Mutating a minibinder against an RHS repeat protein

The target is the RHS repeat-associated core domain-containing protein from Dictyobacter kobayashii, possibly a single domain of it.

Target sequence: MILYSHHPSTNAGQLSGMAFGGTALPTKVPTPTFSTRLSYDGIQRPVTSTATRSGTTFWSQTRTYNNVGNVINLNTTVPTTTNGTKTDSQSFCYDDLNRLVWSGNTGTPTGDNHCGLAPNGTTVGAYQQSYSYDALNRLTNGPSGSET

Starting binder: SNKRQYLALLSVIKNQIKDPELREELQKVIDKYRGGLSDDEFADDAKELLKKAAKSDSEAIRLRMISFGANVVFNSNDEEFKGDILQFIYDLA

Computed backbone of the complex, before any changes:
Amino acid sequence: MILYSHHPSTNAGQLSGMAFGGTALPTKVPTPTFSTRLSYDGIQRPVTSTATRSGTTFWSQTRTYNNVGNVINLNTTVPTTTNGTKTDSQSFCYDDLNRLVWSGNTGTPTGDNHCGLAPNGTTVGAYQQSYSYDALNRLTNGPSGSET
Amino acid sequence: SNKRQYLALLSVIKNQIKDPELREELQKVIDKYRGGLSDDEFADDAKELLKKAAKSDSEAIRLRMISFGANVVFNSNDEEFKGDILQFIYDLA
């Protein structure tokens, strides 16, 4: 069973966190298994999220955006693995129509503009892919890219 | 938008799987979502896919699932599905 609870809103009324699971109450609501926290930038876009289980953060994620609001970097850290901290440094590139043309957690971002910083320090499974579109804005030939 | 990022990462995971049955299941999810499945139906299919992938012995596939989970947690509006993905990533680690 998942118990929802709302954290206090930011000044713009955005949700700042969620809890999953529940606390055992007279109504049999179970203790939350996870809780999350979100933070926002100055124009109300999510920047940081964390997930905590039993007081221990096991997941954190940060995002950066280009000037039109597309995500260009998405960085994830899982600090609690048996082999230490695992990181995922994802980067994204867009074309002038704001369509995704490259994504990857390794390699060099390739696109017309609005690329994120190059991936740095990824210790999860490597990937990178390119995307192309036809005149009807449909993906052509599917995703392409390399894997390690 | 977010659908293409999901499809890209599922395709990467599929290409790394040596198990033919699991590859076929991943391809089915990819095809259904390209075919216009709702986000709710995709969430159900992806959850079942992740449960099957968690039985894999391949560490590389499990580590790539972290990238997939990062995009799901970022892109999904389904809080129960996000919780399931977070639980899966916790167990992977």

Every structure and outcome here comes from a computed prediction of the interface, and none was measured in a lab.

1. What does R34T/L86A do to the starting design? Result: The modelled interface deteriorates. In helix 2, binder R34 only grazes target L139, and threonine makes no lasting contact. In helix 5, alanine keeps target F20 but trades T36 for F34. The pose shifts, and binder Q87 and Y90 lose target F34 and F58, respectively. Reduced bulk at 86 may contribute, but neither mutation is tested alone.

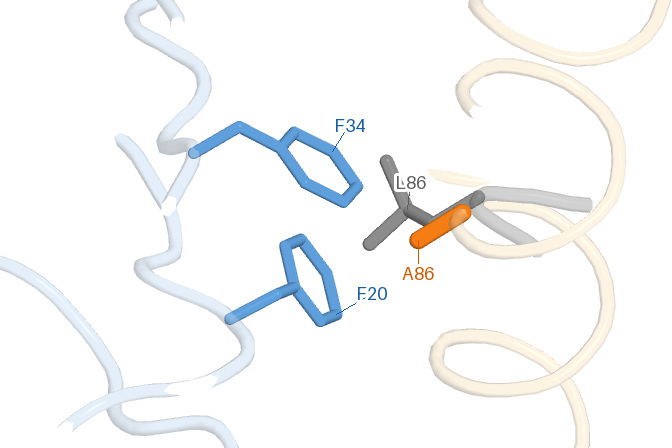
L86A near target F20 and F34, with the old binder laid onto the new pose; close-ups show the old side chain in gray, the new in orange and target residues in blue. The close-ups each come from a single predicted structure, whose polar contacts are dashed; some don't hold up in repeat predictions, and the text doesn't count them.

2. How does R64F, in helix 4, compare with the starting design? Result: It scores far below. Binder R64 only brushes target G125 and A126, yet with phenylalanine the model cannot place the binder with confidence. Losing a charged, hydrogen-bonding side chain may matter, though those faint contacts do not explain so large a drop.

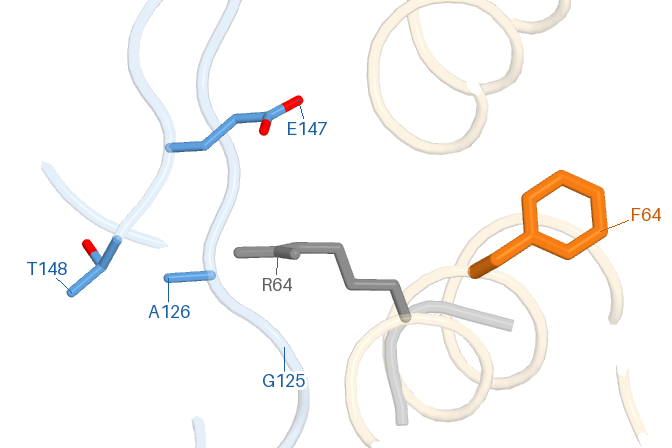
R64F near target G125, A126, E147 and T148, with the variant laid onto the earlier design's pose.

3. What happens with L9E in helix 1? Result: It is predicted to impair binding. The binder's leucine skims target Q90, while glutamate skims L74 in a shifted pose. Binder S67 gains a hydrogen bond to target Q61, but a charge beside hydrophobic L74 may cost more than that returns. The starting design remains the working design.

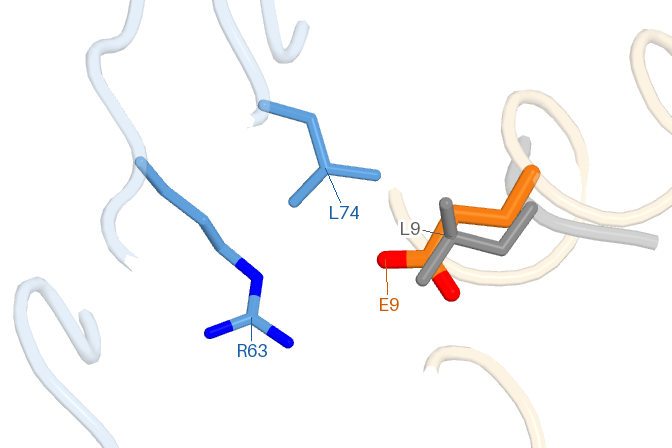
L9E near target R63 and L74, with the old binder laid onto the new pose.

4. How does L86M/A93G fare? Result: The candidate scores below the working design. Methionine meets the same target residues as leucine, F20 and T36, and the pose moves. At the binder's tail, alanine lightly touches target V78, T80 and T81, whereas glycine reaches only T81. Both mutations add flexibility, a possible cost that cannot be assigned to either one.

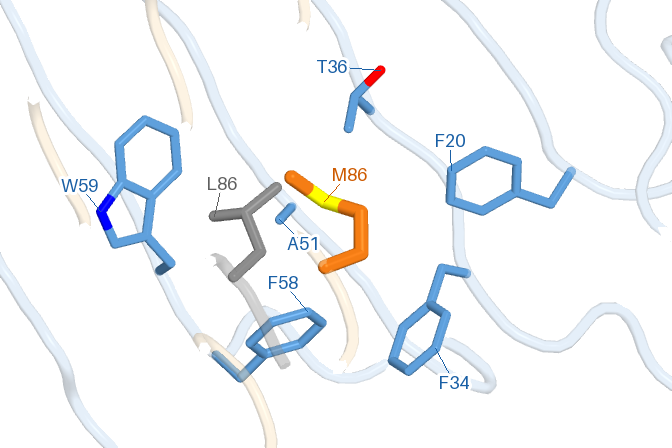
L86M among target F20, F34, T36 and W59.

5. What does L9Q do in helix 1? Result: The modelled interface improves. Where the binder's leucine only grazed target Q90, glutamine rests against L74, and binder S67 gains a hydrogen bond to target Q61. Glutamate also gained that bond, so the likelier advantage is a similarly shaped side chain that settles on L74 without a charge. L9Q joins the working design.

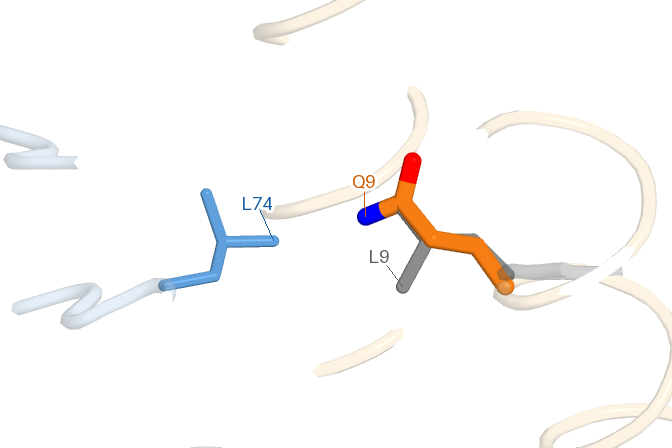
L9Q beside target L74, with the old binder laid onto the new pose.

6. What comes of Q5I/N15L, both in helix 1? Result: The pair is predicted to diminish binding. Isoleucine keeps target V71 and adds R63, while leucine keeps P143 and adds Q129 and Y131. However, the pose shifts, and binder E59 and I66 part from target V124 and V78, respectively. The extra hydrophobic contact on helix 1 may come at the expense of helix 4.

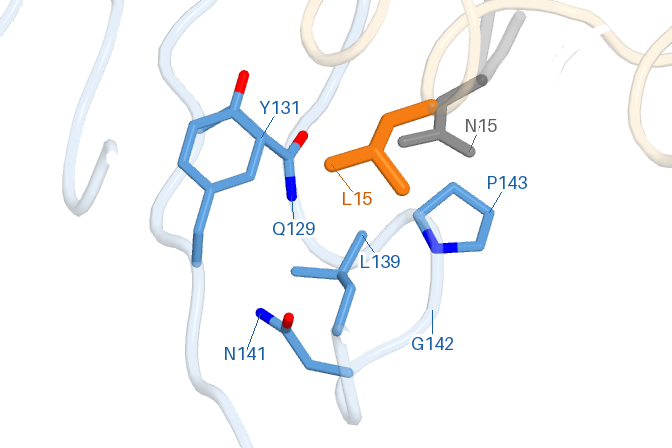
N15L with target Q129, Y131 and P143.

7. How does helix 4 take E59R/S67E? Result: The modelled interface deteriorates sharply. Arginine at binder 59 leaves target K86 and V124 for N83. Binder S67 has hydrogen bonds to target Q61 and T76, which glutamate exchanges for one to Q90 while approaching the negative D88. Repulsion could act at both sites, since arginine also shares the charge of target K86.

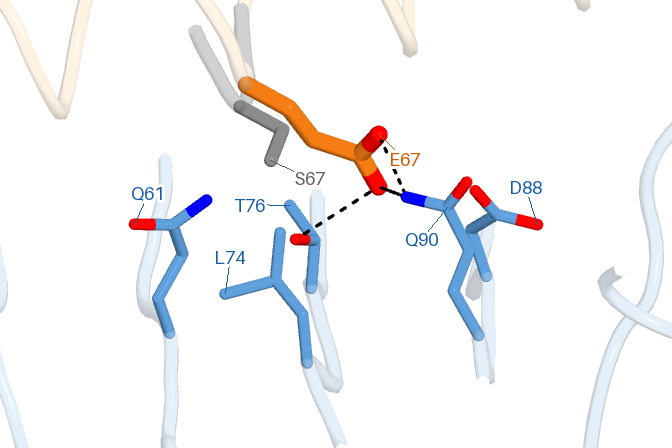
S67E among target Q61, T76, D88 and Q90.

8. What is the effect of R4Y/N15G in helix 1? Result: It scores far below the working design. Binder R4 lies against target N98 and binder N15 against target P143, and both contacts fade to a light touch. Binder S67 also loses its packing against target T76. Glycine tends to destabilize helices, which may compound the loss of the arginine.

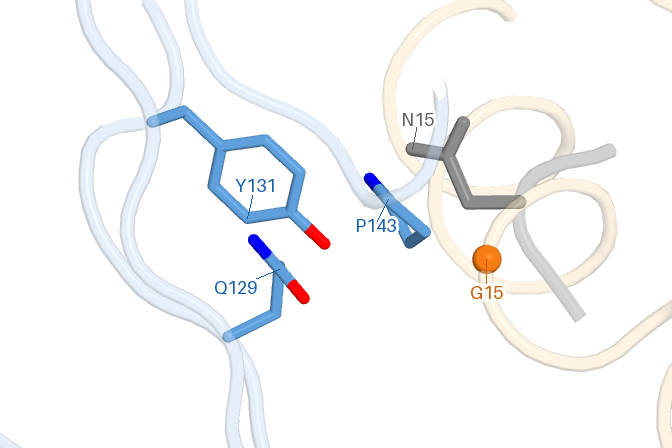
N15G near target Q129, Y131 and P143.

9. Where does N71Q/Y90K leave the design? Result: Predicted binding is greatly diminished. In helix 4, the hydrogen bond from binder 71 moves from target R63 to Q61. In helix 5, binder Y90 nestles against target F34, R53 and F58, while lysine finds no stable partner. The pose shifts and binder I66 loses target W59 and V78. A ring probably suits that largely aromatic patch better than a charged chain, though the two mutations are confounded.

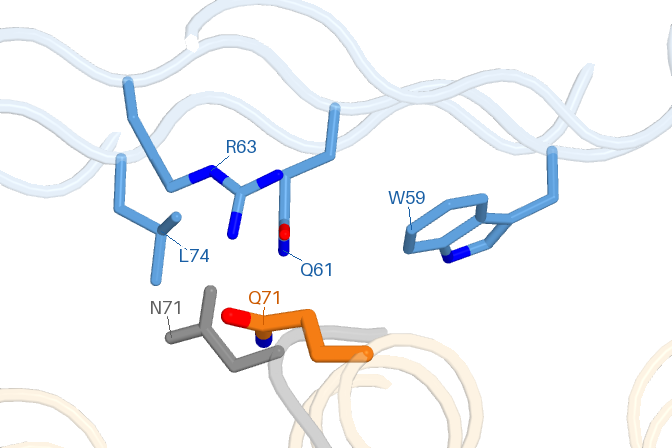
N71Q with target W59, Q61, R63 and L74.

10. What follows from L86F in helix 5? Result: The candidate scores far below the working design. Phenylalanine retains the leucine's contacts with target F20, F34 and T36 and adds A51. Meanwhile, binder I66 loses target V78, and the backbone of binder S67 loses its hydrogen bond to target Q61. The site is hydrophobic, but the larger ring may disturb the seating of helix 4.

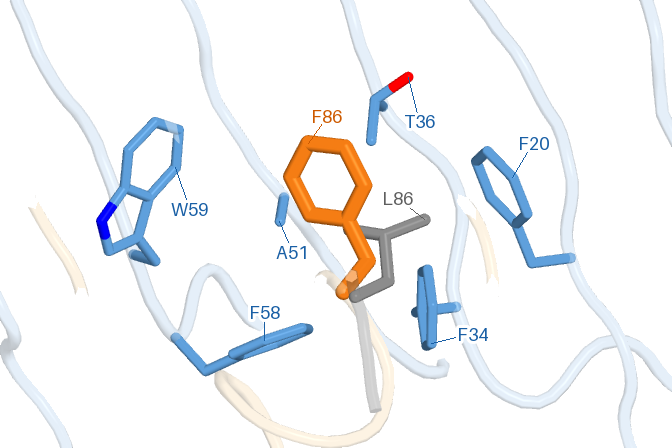
L86F among target F20, F34, T36 and A51.

11. How does E59N/L86I compare? Result: It is predicted to impair binding severely. Asparagine gives up the glutamate's contacts with target K86 and V124, and neighbouring binder A60 also leaves V124. Isoleucine keeps the leucine's partners, and binder R4 gains a salt bridge to target E147. The lost hold at position 59 is a plausible cause, although isoleucine's different branching could also matter.

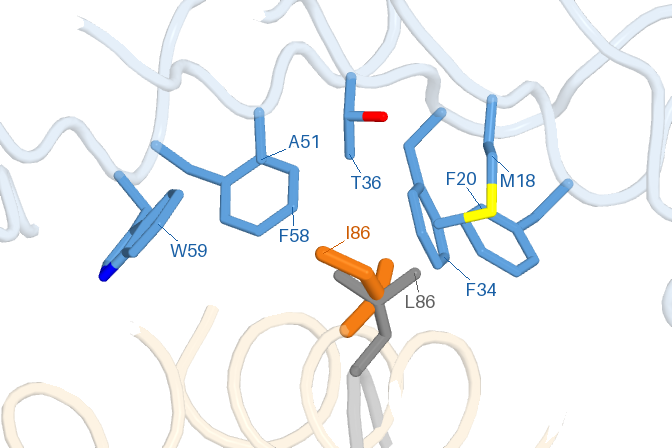
L86I among target F20, F34 and T36.

12. What does D31N/F74M bring? Result: The pair is predicted to boost binding. Binder position 31, in helix 2, has no lasting target contact with either side chain. In helix 4, methionine meets the same target L38, P46, S49 and R63 as phenylalanine. A flexible chain might fit there more comfortably, but the contacts neither explain the gain nor separate the mutations. Both enter the working design.

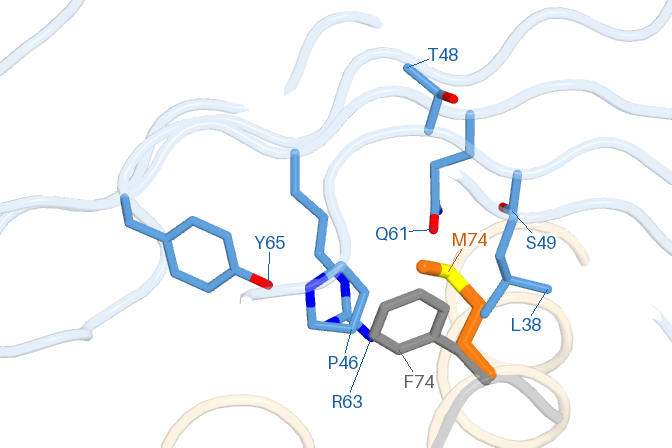
F74M with target L38, P46, S49 and R63.

13. What happens with A70L in helix 4? Result: The modelled interface deteriorates. Alanine and leucine both sit against target W59, but the pose moves. Helix 1 gains contacts, while binder L63 loses target K86 and T87, and binder R64 loses its hydrogen bond to the target G125 backbone. Alanine probably lets the helix lie closer to the strands.

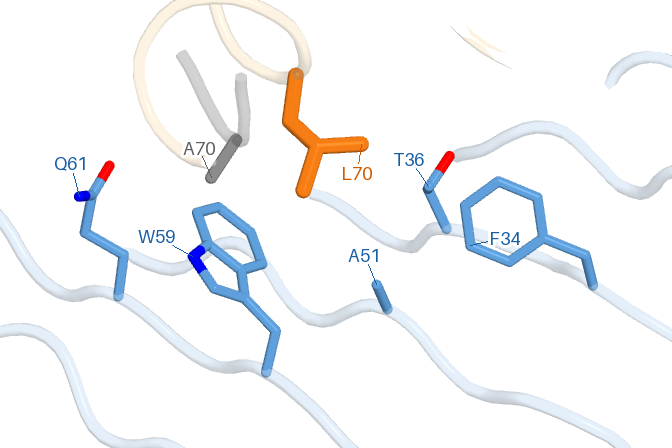
A70L near target T36, W59 and Q61.

14. How does R64L/Q87L fare? Result: It scores far below the working design. Binder R64 by now forms a salt bridge with target D88, hydrogen bonds to the G125 backbone and lies against Q90 and Y127. Leucine retains only Y127. In helix 5, binder 87 contacts target F34 either way. Together with R64F, this suggests that the arginine's polar interactions matter, although Q87L may contribute.

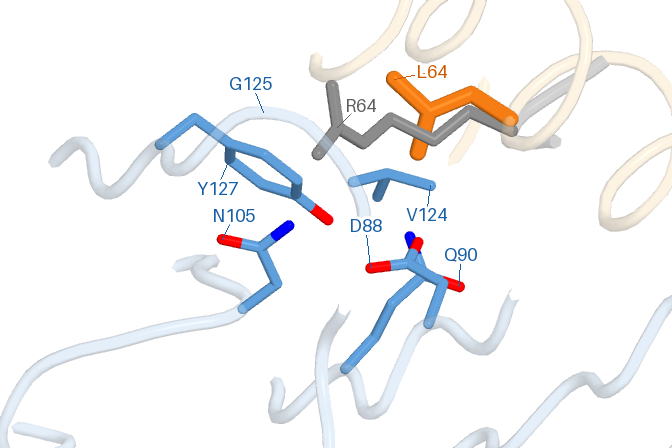
R64L among target D88, Q90, G125 and Y127.

15. What is the effect of A8M/Q27K? Result: Binding is predicted to diminish. In helix 1, binder A8 fits against target F92 and L100, while methionine keeps only F92, and binder R4 loses target N98. Position 27, in helix 2, makes no lasting target contact before or after. Crowding at position 8 is a reasonable but untested explanation.

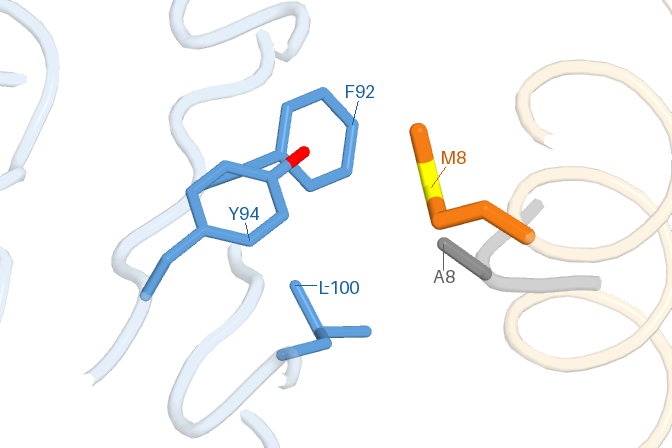
A8M with target F92, Y94 and L100.

16. What does N71Q do on its own? Result: The modelled interface deteriorates greatly. Glutamine keeps the hydrogen bond to target R63 and adds contact with Q61, but binder L63 loses target T87 and binder I66 loses target V78. That last loss also accompanies N71Q/Y90K, suggesting that one extra methylene unsettles helix 4. The earlier drop therefore cannot simply be blamed on Y90K.

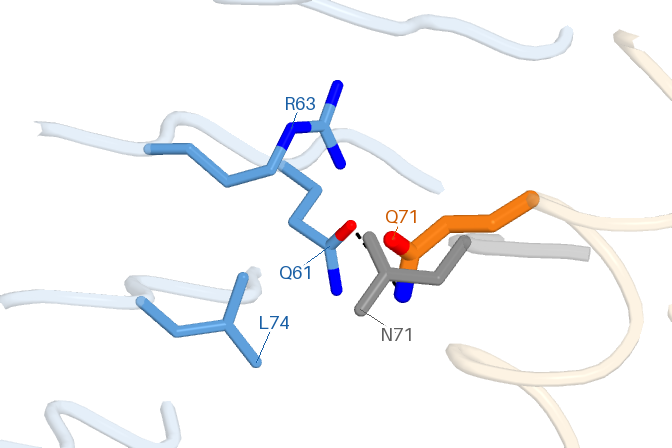
N71Q with target Q61, R63 and L74.

17. How does Q9R in helix 1 compare? Result: It scores far below the working design. The binder's glutamine rests on target L74, whereas arginine only skims V71 and L74. Binder R4, A8 and L63 lose their contacts with target N70, F92 and K86, respectively. As with glutamate, a charge seems poorly suited here, and arginine's length may add to the problem.

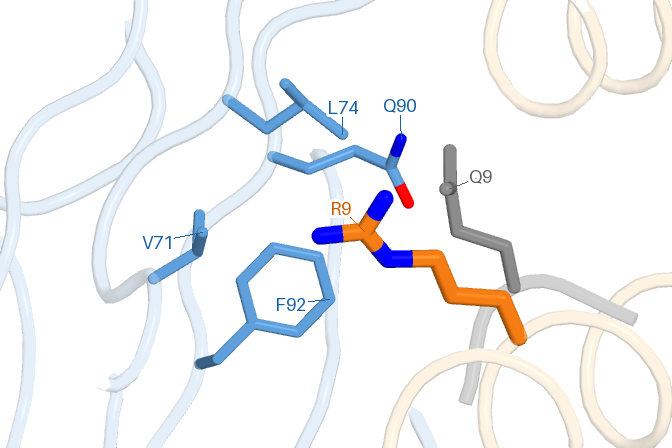
Q9R near target V71, L74, Q90 and F92.

The best design overall carries L9Q/D31N/F74M. It scores far above the starting design, and its interface is predicted with confidence.

Final binder: SNKRQYLAQLSVIKNQIKDPELREELQKVINKYRGGLSDDEFADDAKELLKKAAKSDSEAIRLRMISFGANVVMNSNDEEFKGDILQFIYDLA

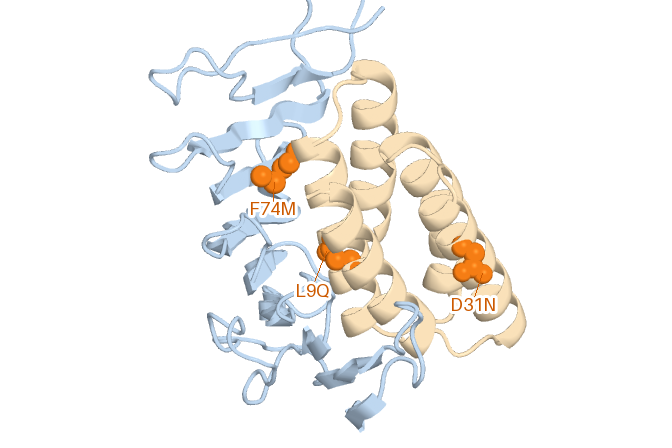
The whole final complex, with the target in pale blue, the binder in pale orange and side chains that differ from the start as orange spheres.

What does this target want from a binder? The predictions favor a closely seated helix 4, with helices 1 and 5 adding contacts across the target's strands. On helix 4, binder L63 and I66 supply hydrophobic contact around target V78, and a small A70 sits on target W59. The favored polar residues are binder E59 near target K86, R64 paired with target D88, S67 bonding to target Q61 and T76, and a short N71 bonding to target R63. Binder M74 is favored beside target L38 and P46, though it is tested only with D31N.

On helix 1, the clearest preference is for neutral glutamine at binder 9, against target L74. The predictions also favor keeping binder R4 by target N98, a small A8 by target F92 and L100, and N15 by target P143. On helix 5, they favor leucine at binder 86 and an aromatic Y90, both near target F34. Evidence for binder positions 4, 8, 15, 59, 67 and 90 comes only from paired mutations.

The predictions disfavor charge at binder 9, hydrophobic replacements at 64, acid at 67 and added bulk at 70, 71 or 86. A new local contact often comes with losses elsewhere, especially along helix 4.